# Fitting a nanobody to ADP-ribose pyrophosphatase

The surface this nanobody covers on Spongiibacter ADP-ribose pyrophosphatase has three parts: a strand, the loop that follows it, and a neighboring helical face with both nonpolar and charged side chains. All structures and binding effects here are computed from a model's view of the interface, not measured.

Target sequence: MKKREQHRVAVIIKHHNDYLVCQLPGKTSSSKWEFPGDHIRDGEALSDAARRIAEKKLGMSVSKVGDVVFAADEAFVPLKESFFEVDATGPVNAPAYTDSAWCSLDDLLKLDMWLLDKTVVDILRNGSH

Starting nanobody: QVQLVESGGGLVQAGGSLRLSCAASGFTGTIVITRWYRQAPGKEREWVAAIFLSSGITYYADSVKGRFTISRDNAKNTVYLQMNSLKPEDTAVYYCNVFELNSAGILTAYWGQGTQVTVSA

The two are predicted to dock like this:
Amino acid sequence: MKKREQHRVAVIIKHHNDYLVCQLPGKTSSSKWEFPGDHIRDGEALSDAARRIAEKKLGMSVSKVGDVVFAADEAFVPLKESFFEVDATGPVNAPAYTDSAWCSLDDLLKLDMWLLDKTVVDILRNGSH
Amino acid sequence: QVQLVESGGGLVQAGGSLRLSCAASGFTGTIVITRWYRQAPGKEREWVAAIFLSSGITYYADSVKGRFTISRDNAKNTVYLQMNSLKPEDTAVYYCNVFELNSAGILTAYWGQGTQVTVSA
Repeated sequence: MKKREQHRVAVIIKHHNDYLVCQLPGKTSSSKWEFPGDHIRDGEALSDAARRIAEKKLGMSVSKVGDVVFAADEAFVPLKESFFEVDATGPVNAPAYTDSAWCSLDDLLKLDMWLLDKTVVDILRNGSH
Repeated sequence: QVQLVESGGGLVQAGGSLRLSCAASGFTGTIVITRWYRQAPGKEREWVAAIFLSSGITYYADSVKGRFTISRDNAKNTVYLQMNSLKPEDTAVYYCNVFELNSAGILTAYWGQGTQVTVSA
């Protein structure tokens, strides 16, 4: 029975040269930023999760859910995560996050982010695939 | 297929130093980041330090900041963890780990078999 799939989806939303990142709440809310994301729900397609995150968690208007641009699977560190490009507009209204910001890739290097998210930033900065 | 070989572990007295090495071979894509983790008996594996191989930018867990230094030698495909001012609570098996990025944008994690570090009082 596949009840315990631990797959997260994160959305990469880019306006010009800036990327949307959000700050996590709770005990560590002063420190961690991420590409906004969530765990998939039972039976939810990954692209549906990407749309849900942008529409429901971020309050934005989605015009397009693109393809997975990065995917990572870590056997010992607990998470499978897929990063989707999403074309979305409108103001960010993300009550599940403490803060949000539009940052250049260079600015993202200065934020305290999860190591996987830092890896995505490094890849994007180098322009390599 | 990527292989990681850790070395440099051993027995050392508190206050002492060790240098761990992680040598990578067999990769066909690009190794983006090398990370060190450790696992003490009866505990969960925890992250220790990371280095991005292109930029050289480093990150450390709070418990090791100021005592441990991660560095790289890209010509030898080797990453080092210099561990100074060692404490008994640093006793663990230390594992290196990499993400390899392929041309399709897939990041795959590879793990070494680990090297034991024992710090006596």

Numbering runs sequentially along each chain, not by an antibody scheme. Each step swaps binder residues in the working design, the best so far.

## CDR3 along the strand and loop

Binder Phe99 rests on target Ala72 and Glu74, and Ile106 grazes Ala71. Binder Leu107 pairs backbones with Ala71 and touches Ala72, Thr119 and Ile123. Is binding enhanced by Phe99Trp, Ile106Met and Leu107Asn?

No, predicted binding is greatly diminished, and the nanobody cannot be placed reliably. Polar asparagine may suit leucine's nonpolar surroundings poorly, or tryptophan may crowd the loop.

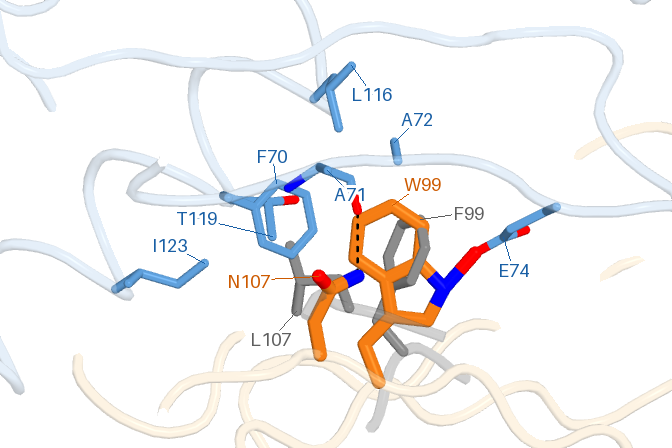
Leu107Asn and Phe99Trp, old side chains gray and new ones orange, near target Ala72, Glu74 and Ile123 in blue. Throughout, dashed lines are the polar contacts of just the one model drawn; the text counts only contacts that most of the models share.

Binder Gly105 skims target Val69, Phe70 and Ala71, and Ala109 grazes Asp73. Would Gly105Arg and Ala109Gly, with Phe99Val beside the loop, be worth keeping?

Yes, predicted binding improves, and all three carry forward. Arg105 hydrogen-bonds to the target backbone at Val69 and Ala71 and lies against Phe70. Binder Val99, Arg35 and Leu107 now meet target Phe76, while Arg35 loses its salt bridge to Glu74. Smaller side chains may make room for Phe76, though no swap is isolated.

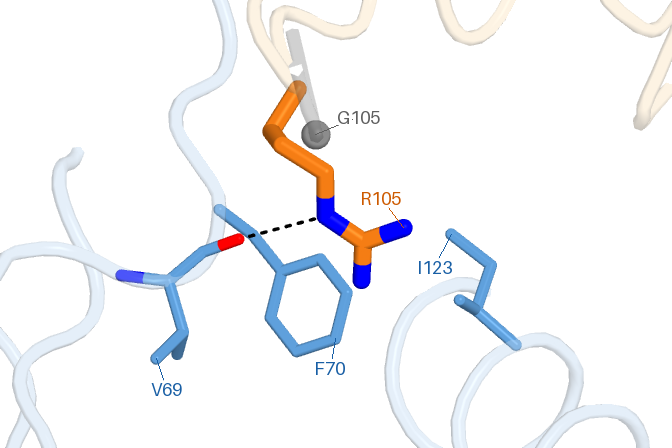
Gly105Arg beside target Val69, Phe70 and Ile123.

Suppose Arg105Leu replaces that strand-binding arginine, and Gly109Tyr the glycine skimming the target loop. Is that an upgrade?

No, a large predicted downgrade. Leu105 loses the strand hydrogen bonds. Tyr109 bonds to target Glu74, while Val99 and Arg35 leave target Phe76. Both anchors appear weakened.

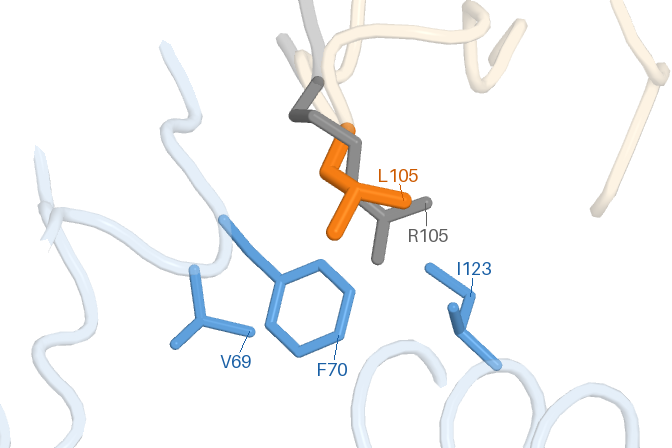
Arg105Leu beside target Val69, Phe70 and Ile123.

Binder Val99 touches target Phe76, and Leu107 sits among target Ala72, Phe76, Thr119 and Ile123. Do Val99Ile and Leu107Trp enhance binding?

No, computed binding falls sharply, with no dependable placement. Both swaps add bulk where space is probably tight.

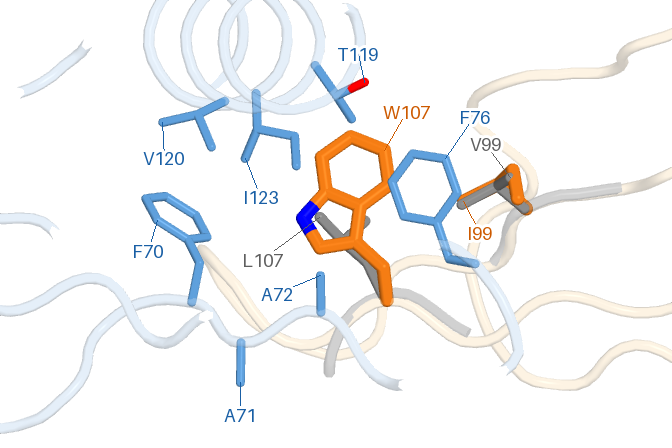
Leu107Trp and Val99Ile, overlaid on the earlier pose, near target Ala72, Phe76 and Ile123.

Binder Tyr59 leans on target Lys118, and Leu107 spans strand and helix. If Tyr59Phe and Leu107Ala were adopted, would they be worth keeping?

No, predicted binding declines steeply, and the arrangement becomes uncertain. Alanine may leave a hollow where leucine sat, though losing the tyrosine hydroxyl could also matter.

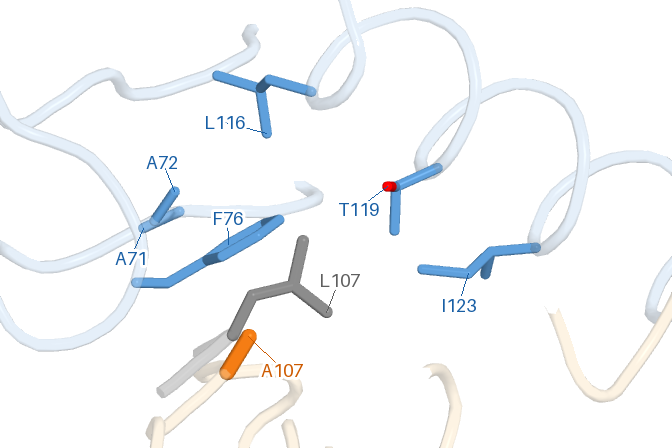
Leu107Ala, overlaid on the earlier pose, near target Ala72, Phe76 and Thr119.

Binder Asn97 grazes target Ala75, and Ile106 rests on target Asp73. Would swapping in Asn97Gln and Ile106Thr be an upgrade?

No, a predicted downgrade. Gln97 only brushes the loop, and Thr106 loses the Asp73 contact. The smaller threonine may support this stretch less well.

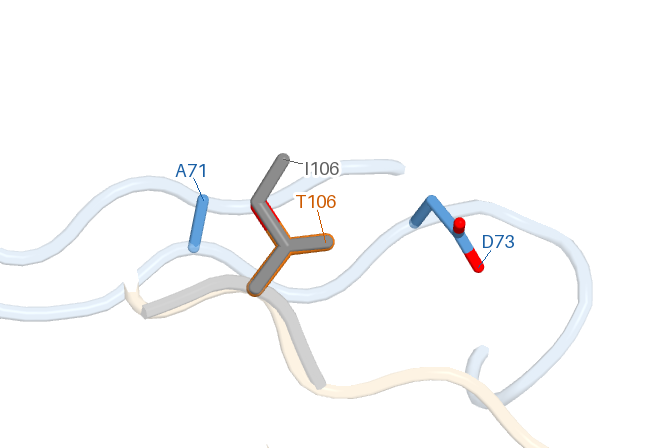
Ile106Thr beside target Ala71 and Asp73.

## The helical face and its borders

Binder Phe52 covers target Leu115, Lys118, Thr119 and Asp122, and Tyr59 also meets Lys118. Is binding enhanced by Phe52Leu and Tyr59Val?

Yes, modelled binding is enhanced, and both enter the working design. Leu52 keeps Lys118 and Thr119, Val59 meets Leu115, and binder Ser54 gains a backbone hydrogen bond to Asp122. Trimming the rings may let CDR2 settle against the helix, although Leu107 loses some packing.

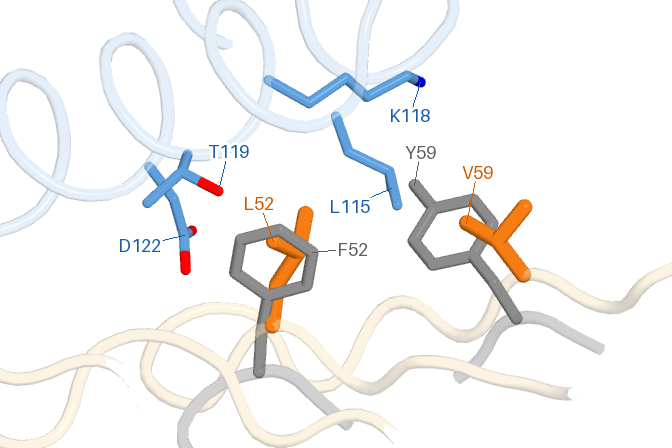
Phe52Leu and Tyr59Val beside target Leu115, Lys118, Thr119 and Asp122.

Binder Ile33 touches target Phe76, while Ser54 hydrogen-bonds to target Asp122 and Asn126. Would Ile33Leu and Ser54Gly be worth keeping?

Not especially; predicted binding barely changes, so neither stays. Leu33 adds target Leu115, while Gly54 keeps the Asp122 bond but loses Asn126. Gain and loss may cancel, or both may be small.

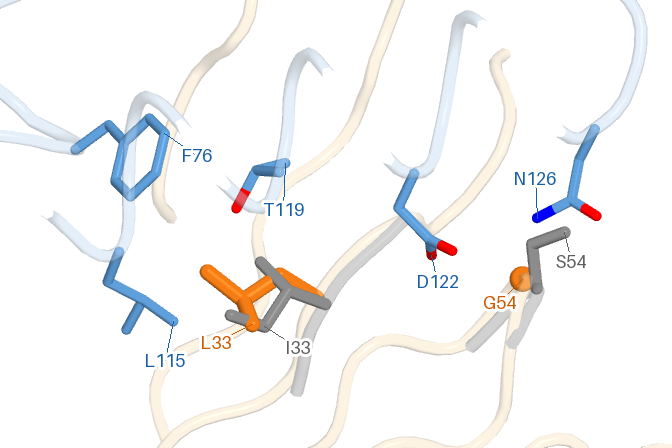
Ile33Leu and Ser54Gly near target Phe76, Leu115, Asp122 and Asn126.

Binder Leu53 hardly reaches target Asp122. Suppose Leu53Phe joins Ser54Gly, which replaces the serine bonded to target Asn126. Is that an upgrade?

No, the prediction is more of a wash. Phe53 remains marginal, and Gly54 again loses Asn126, suggesting that bond is dispensable.

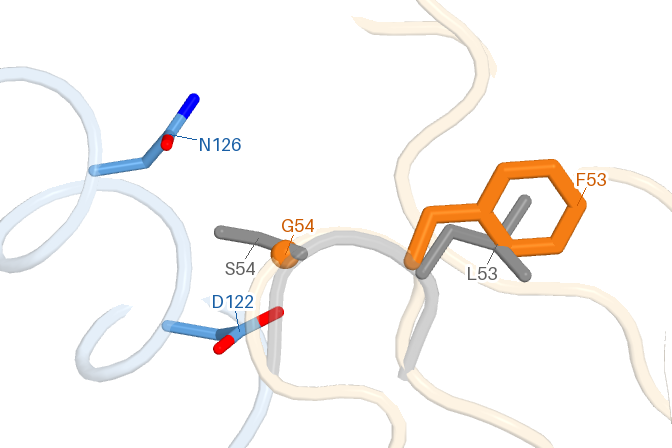
Ser54Gly and Leu53Phe beside target Asp122 and Asn126.

Binder Val32 sits against target Thr119 and Ile123, and Leu107 holds target Ala71 and Ala72. Do Val32Leu and Leu107Val enhance binding?

No, it is predicted to drop greatly, and no trustworthy complex emerges. Both positions stay nonpolar, so shape is the likelier problem.

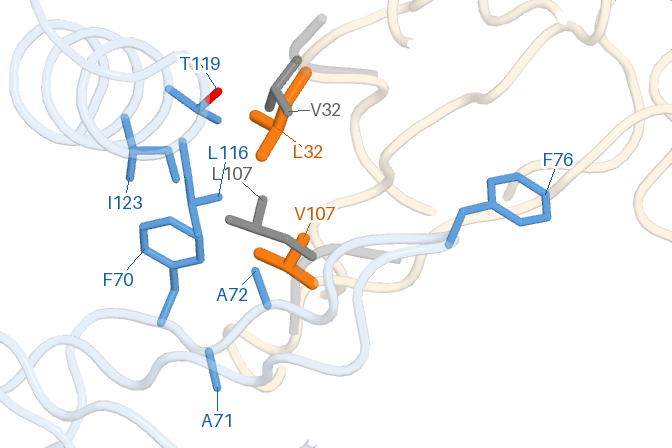
Leu107Val and Val32Leu near target Ala72, Thr119 and Ile123.

Binder Ile33 contacts target Phe76, and Val59 contacts target Leu115. Would Ile33Leu and Val59Tyr be worth adopting?

Yes, computed binding improves, and both carry forward. Leu33 bridges Phe76 and Leu115, while the restored Tyr59 touches Leu115 and hydrogen-bonds to target Lys118. Since Ile33Leu with Ser54Gly changed little, tyrosine may be the main contributor, offering a hydroxyl that valine lacks.

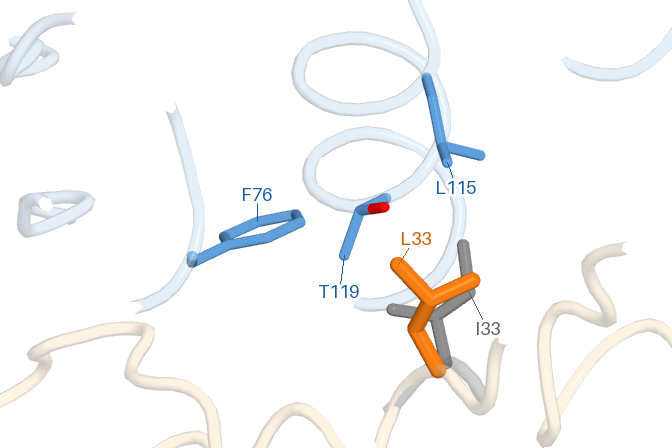
Ile33Leu beside target Phe76, Leu115 and Thr119.

## Across strand, loop and helix

Binder Leu53 grazes target Asp122, and Arg105 grips target Val69, Phe70 and Ala71. Suppose Leu53Met and Arg105Glu go in. Is that an upgrade?

No, a modelled downgrade. Met53 stays peripheral, and Glu105 keeps only the Ala71 backbone bond. Glutamate's shorter side chain cannot donate hydrogen bonds as arginine's does, which plausibly explains the loss.

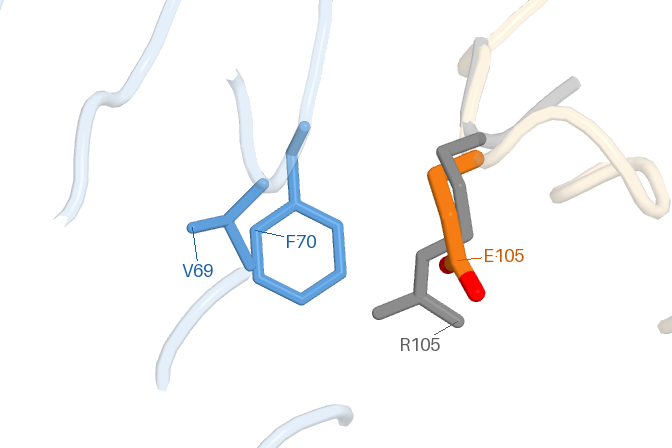
Arg105Glu beside target Val69 and Phe70.

Binder Leu52 now lies on target Lys118, Thr119 and Asp122, and Thr108 hydrogen-bonds to target Asp73. Is binding enhanced by Leu52Glu and Thr108Tyr?

No, predicted binding is much diminished, leaving no reliable contacts to read. Glutamate may be repelled by Asp122, and tyrosine may be too long to reproduce threonine's bond.

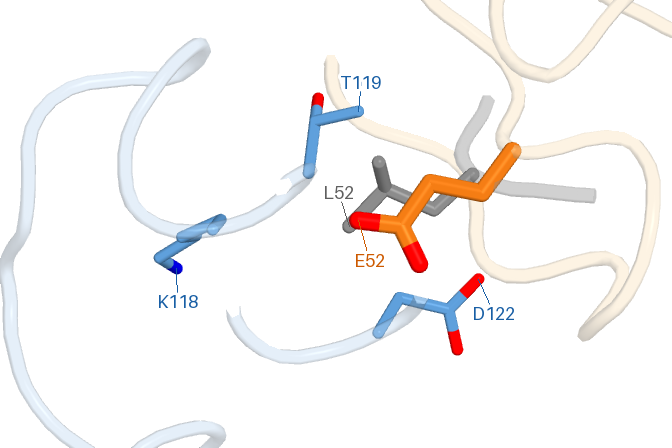
Leu52Glu beside target Lys118, Thr119 and Asp122.

Binder Ser55 bonds to target Asp122 through both backbone and side chain, while Gly109 skims target Asp73, Ala75 and Phe76. Would Ser55Phe and Gly109Leu be worth keeping?

No, expected binding declines severely, with no convincing placement. Phenylalanine removes a hydroxyl suited to aspartate, and leucine may crowd the loop.

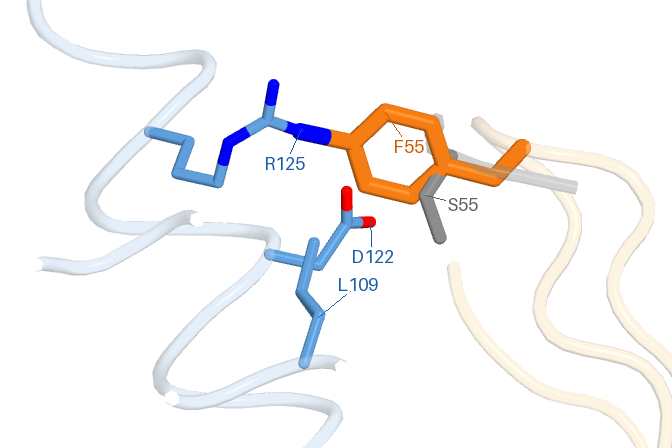
Ser55Phe beside target Leu109, Asp122 and Arg125.

Binder Val32 meets target Thr119 and Ile123, and Val99 meets target Phe76. Would lengthening both, with Val32Leu and Val99Leu, be an upgrade?

No, a large computed downgrade. The nanobody shifts: Leu32 keeps only Ile123, Leu99 moves to target Phe70, and binder Leu33 and Arg35 lose Phe76. The added length may push the surfaces out of register.

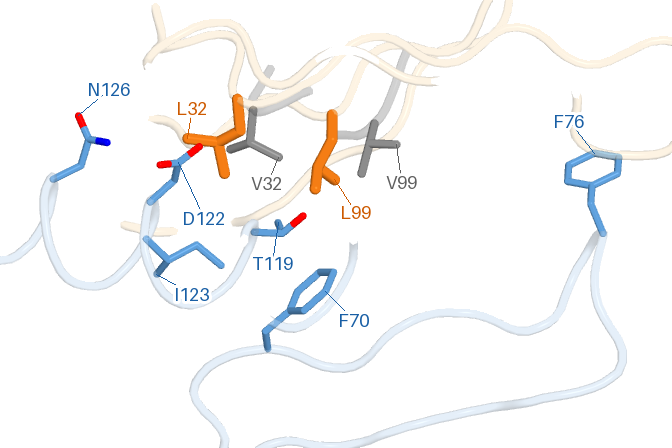
Val32Leu and Val99Leu near target Phe70, Phe76, Thr119 and Ile123.

Binder Val99 rests on target Phe76, which Gly109 brushes. Do Val99Phe and Gly109Ser enhance binding?

No, modelled binding is greatly diminished. Phe99 lies on target Glu74, Ser109 only grazes the loop, and Leu33 and Arg35 lose Phe76. Arg35 regains its Glu74 salt bridge, apparently a poor substitute for enclosing the ring.

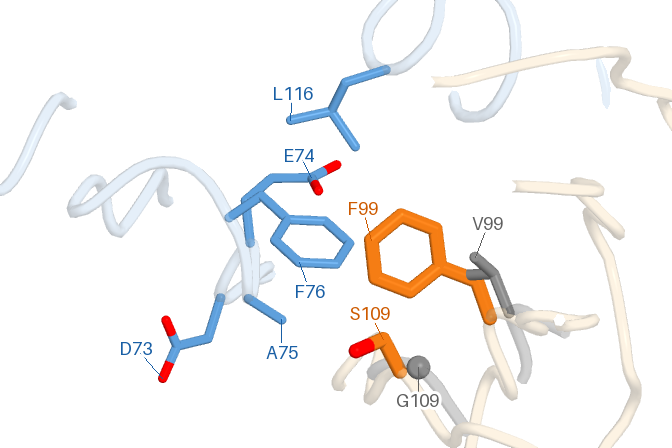
Val99Phe and Gly109Ser beside target Asp73, Glu74, Ala75 and Phe76.

Binder Ser54 bonds to target Asp122 and Asn126, and Ile57 touches target Leu109. If Ser54Gly and Ile57Leu were adopted, would they be worth keeping?

Not especially; predicted binding hardly moves, and the working design stands. Gly54 retains the Asp122 backbone bond, and Leu57 still meets Leu109, so either isomer seems to serve.

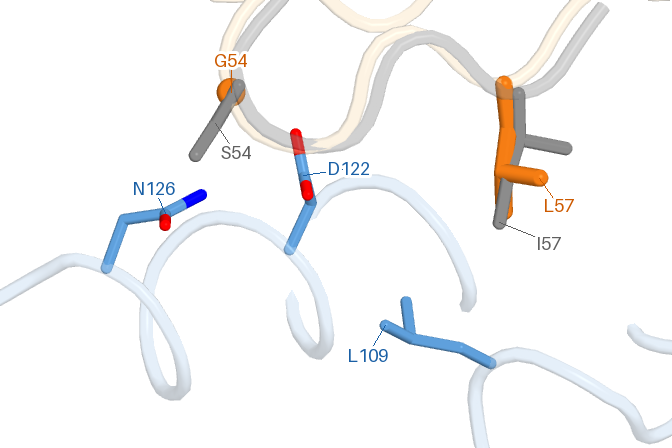
Ser54Gly and Ile57Leu near target Leu109, Asp122 and Asn126.

## The whole interface

The best design carries Ile33Leu, Phe52Leu, Phe99Val, Gly105Arg and Ala109Gly. It is predicted to bind far better than the start, with a confidently modelled interface.

Final nanobody: QVQLVESGGGLVQAGGSLRLSCAASGFTGTIVLTRWYRQAPGKEREWVAAILLSSGITYYADSVKGRFTISRDNAKNTVYLQMNSLKPEDTAVYYCNVVELNSARILTGYWGQGTQVTVSA

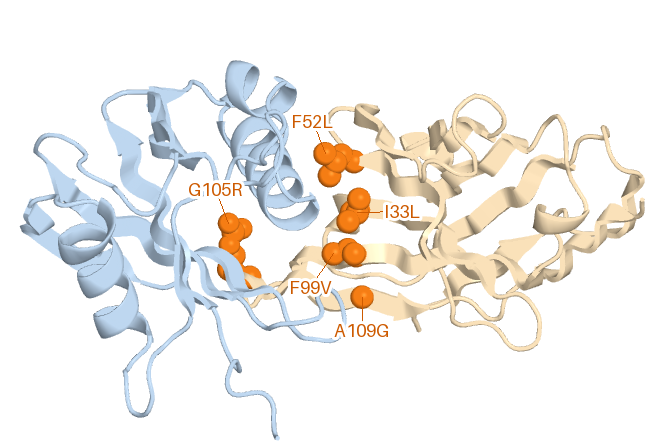
The final complex, target pale blue and binder pale orange, with side chains that differ from the start as orange spheres.

Along the target strand, the predictions favor backbone pairing with CDR3. Binder Arg105 reaches target Val69 and Phe70, Leu107 fits among Ala72, Phe76 and Ile123, and Ile106 and Thr108 hold Asp73. At the loop, they favor surrounding target Phe76 with binder Leu33, Arg35 and a compact Val99, with Gly109 apparently leaving room.

On the helical face, they favor modest nonpolar side chains at binder positions 32, 52 and 57, plus hydrogen bonds from Ser55 to target Asp122 and from Tyr59 to target Lys118. Binder positions 53, 54 and 57 show some tolerance.

The predictions disfavor replacing binder Leu107 or Arg105, adding bulk at 32, 99 or 109, placing an acid at 52, and trading target Phe76 packing for a Glu74 salt bridge. Because every step combines swaps, these preferences for individual positions remain inferences.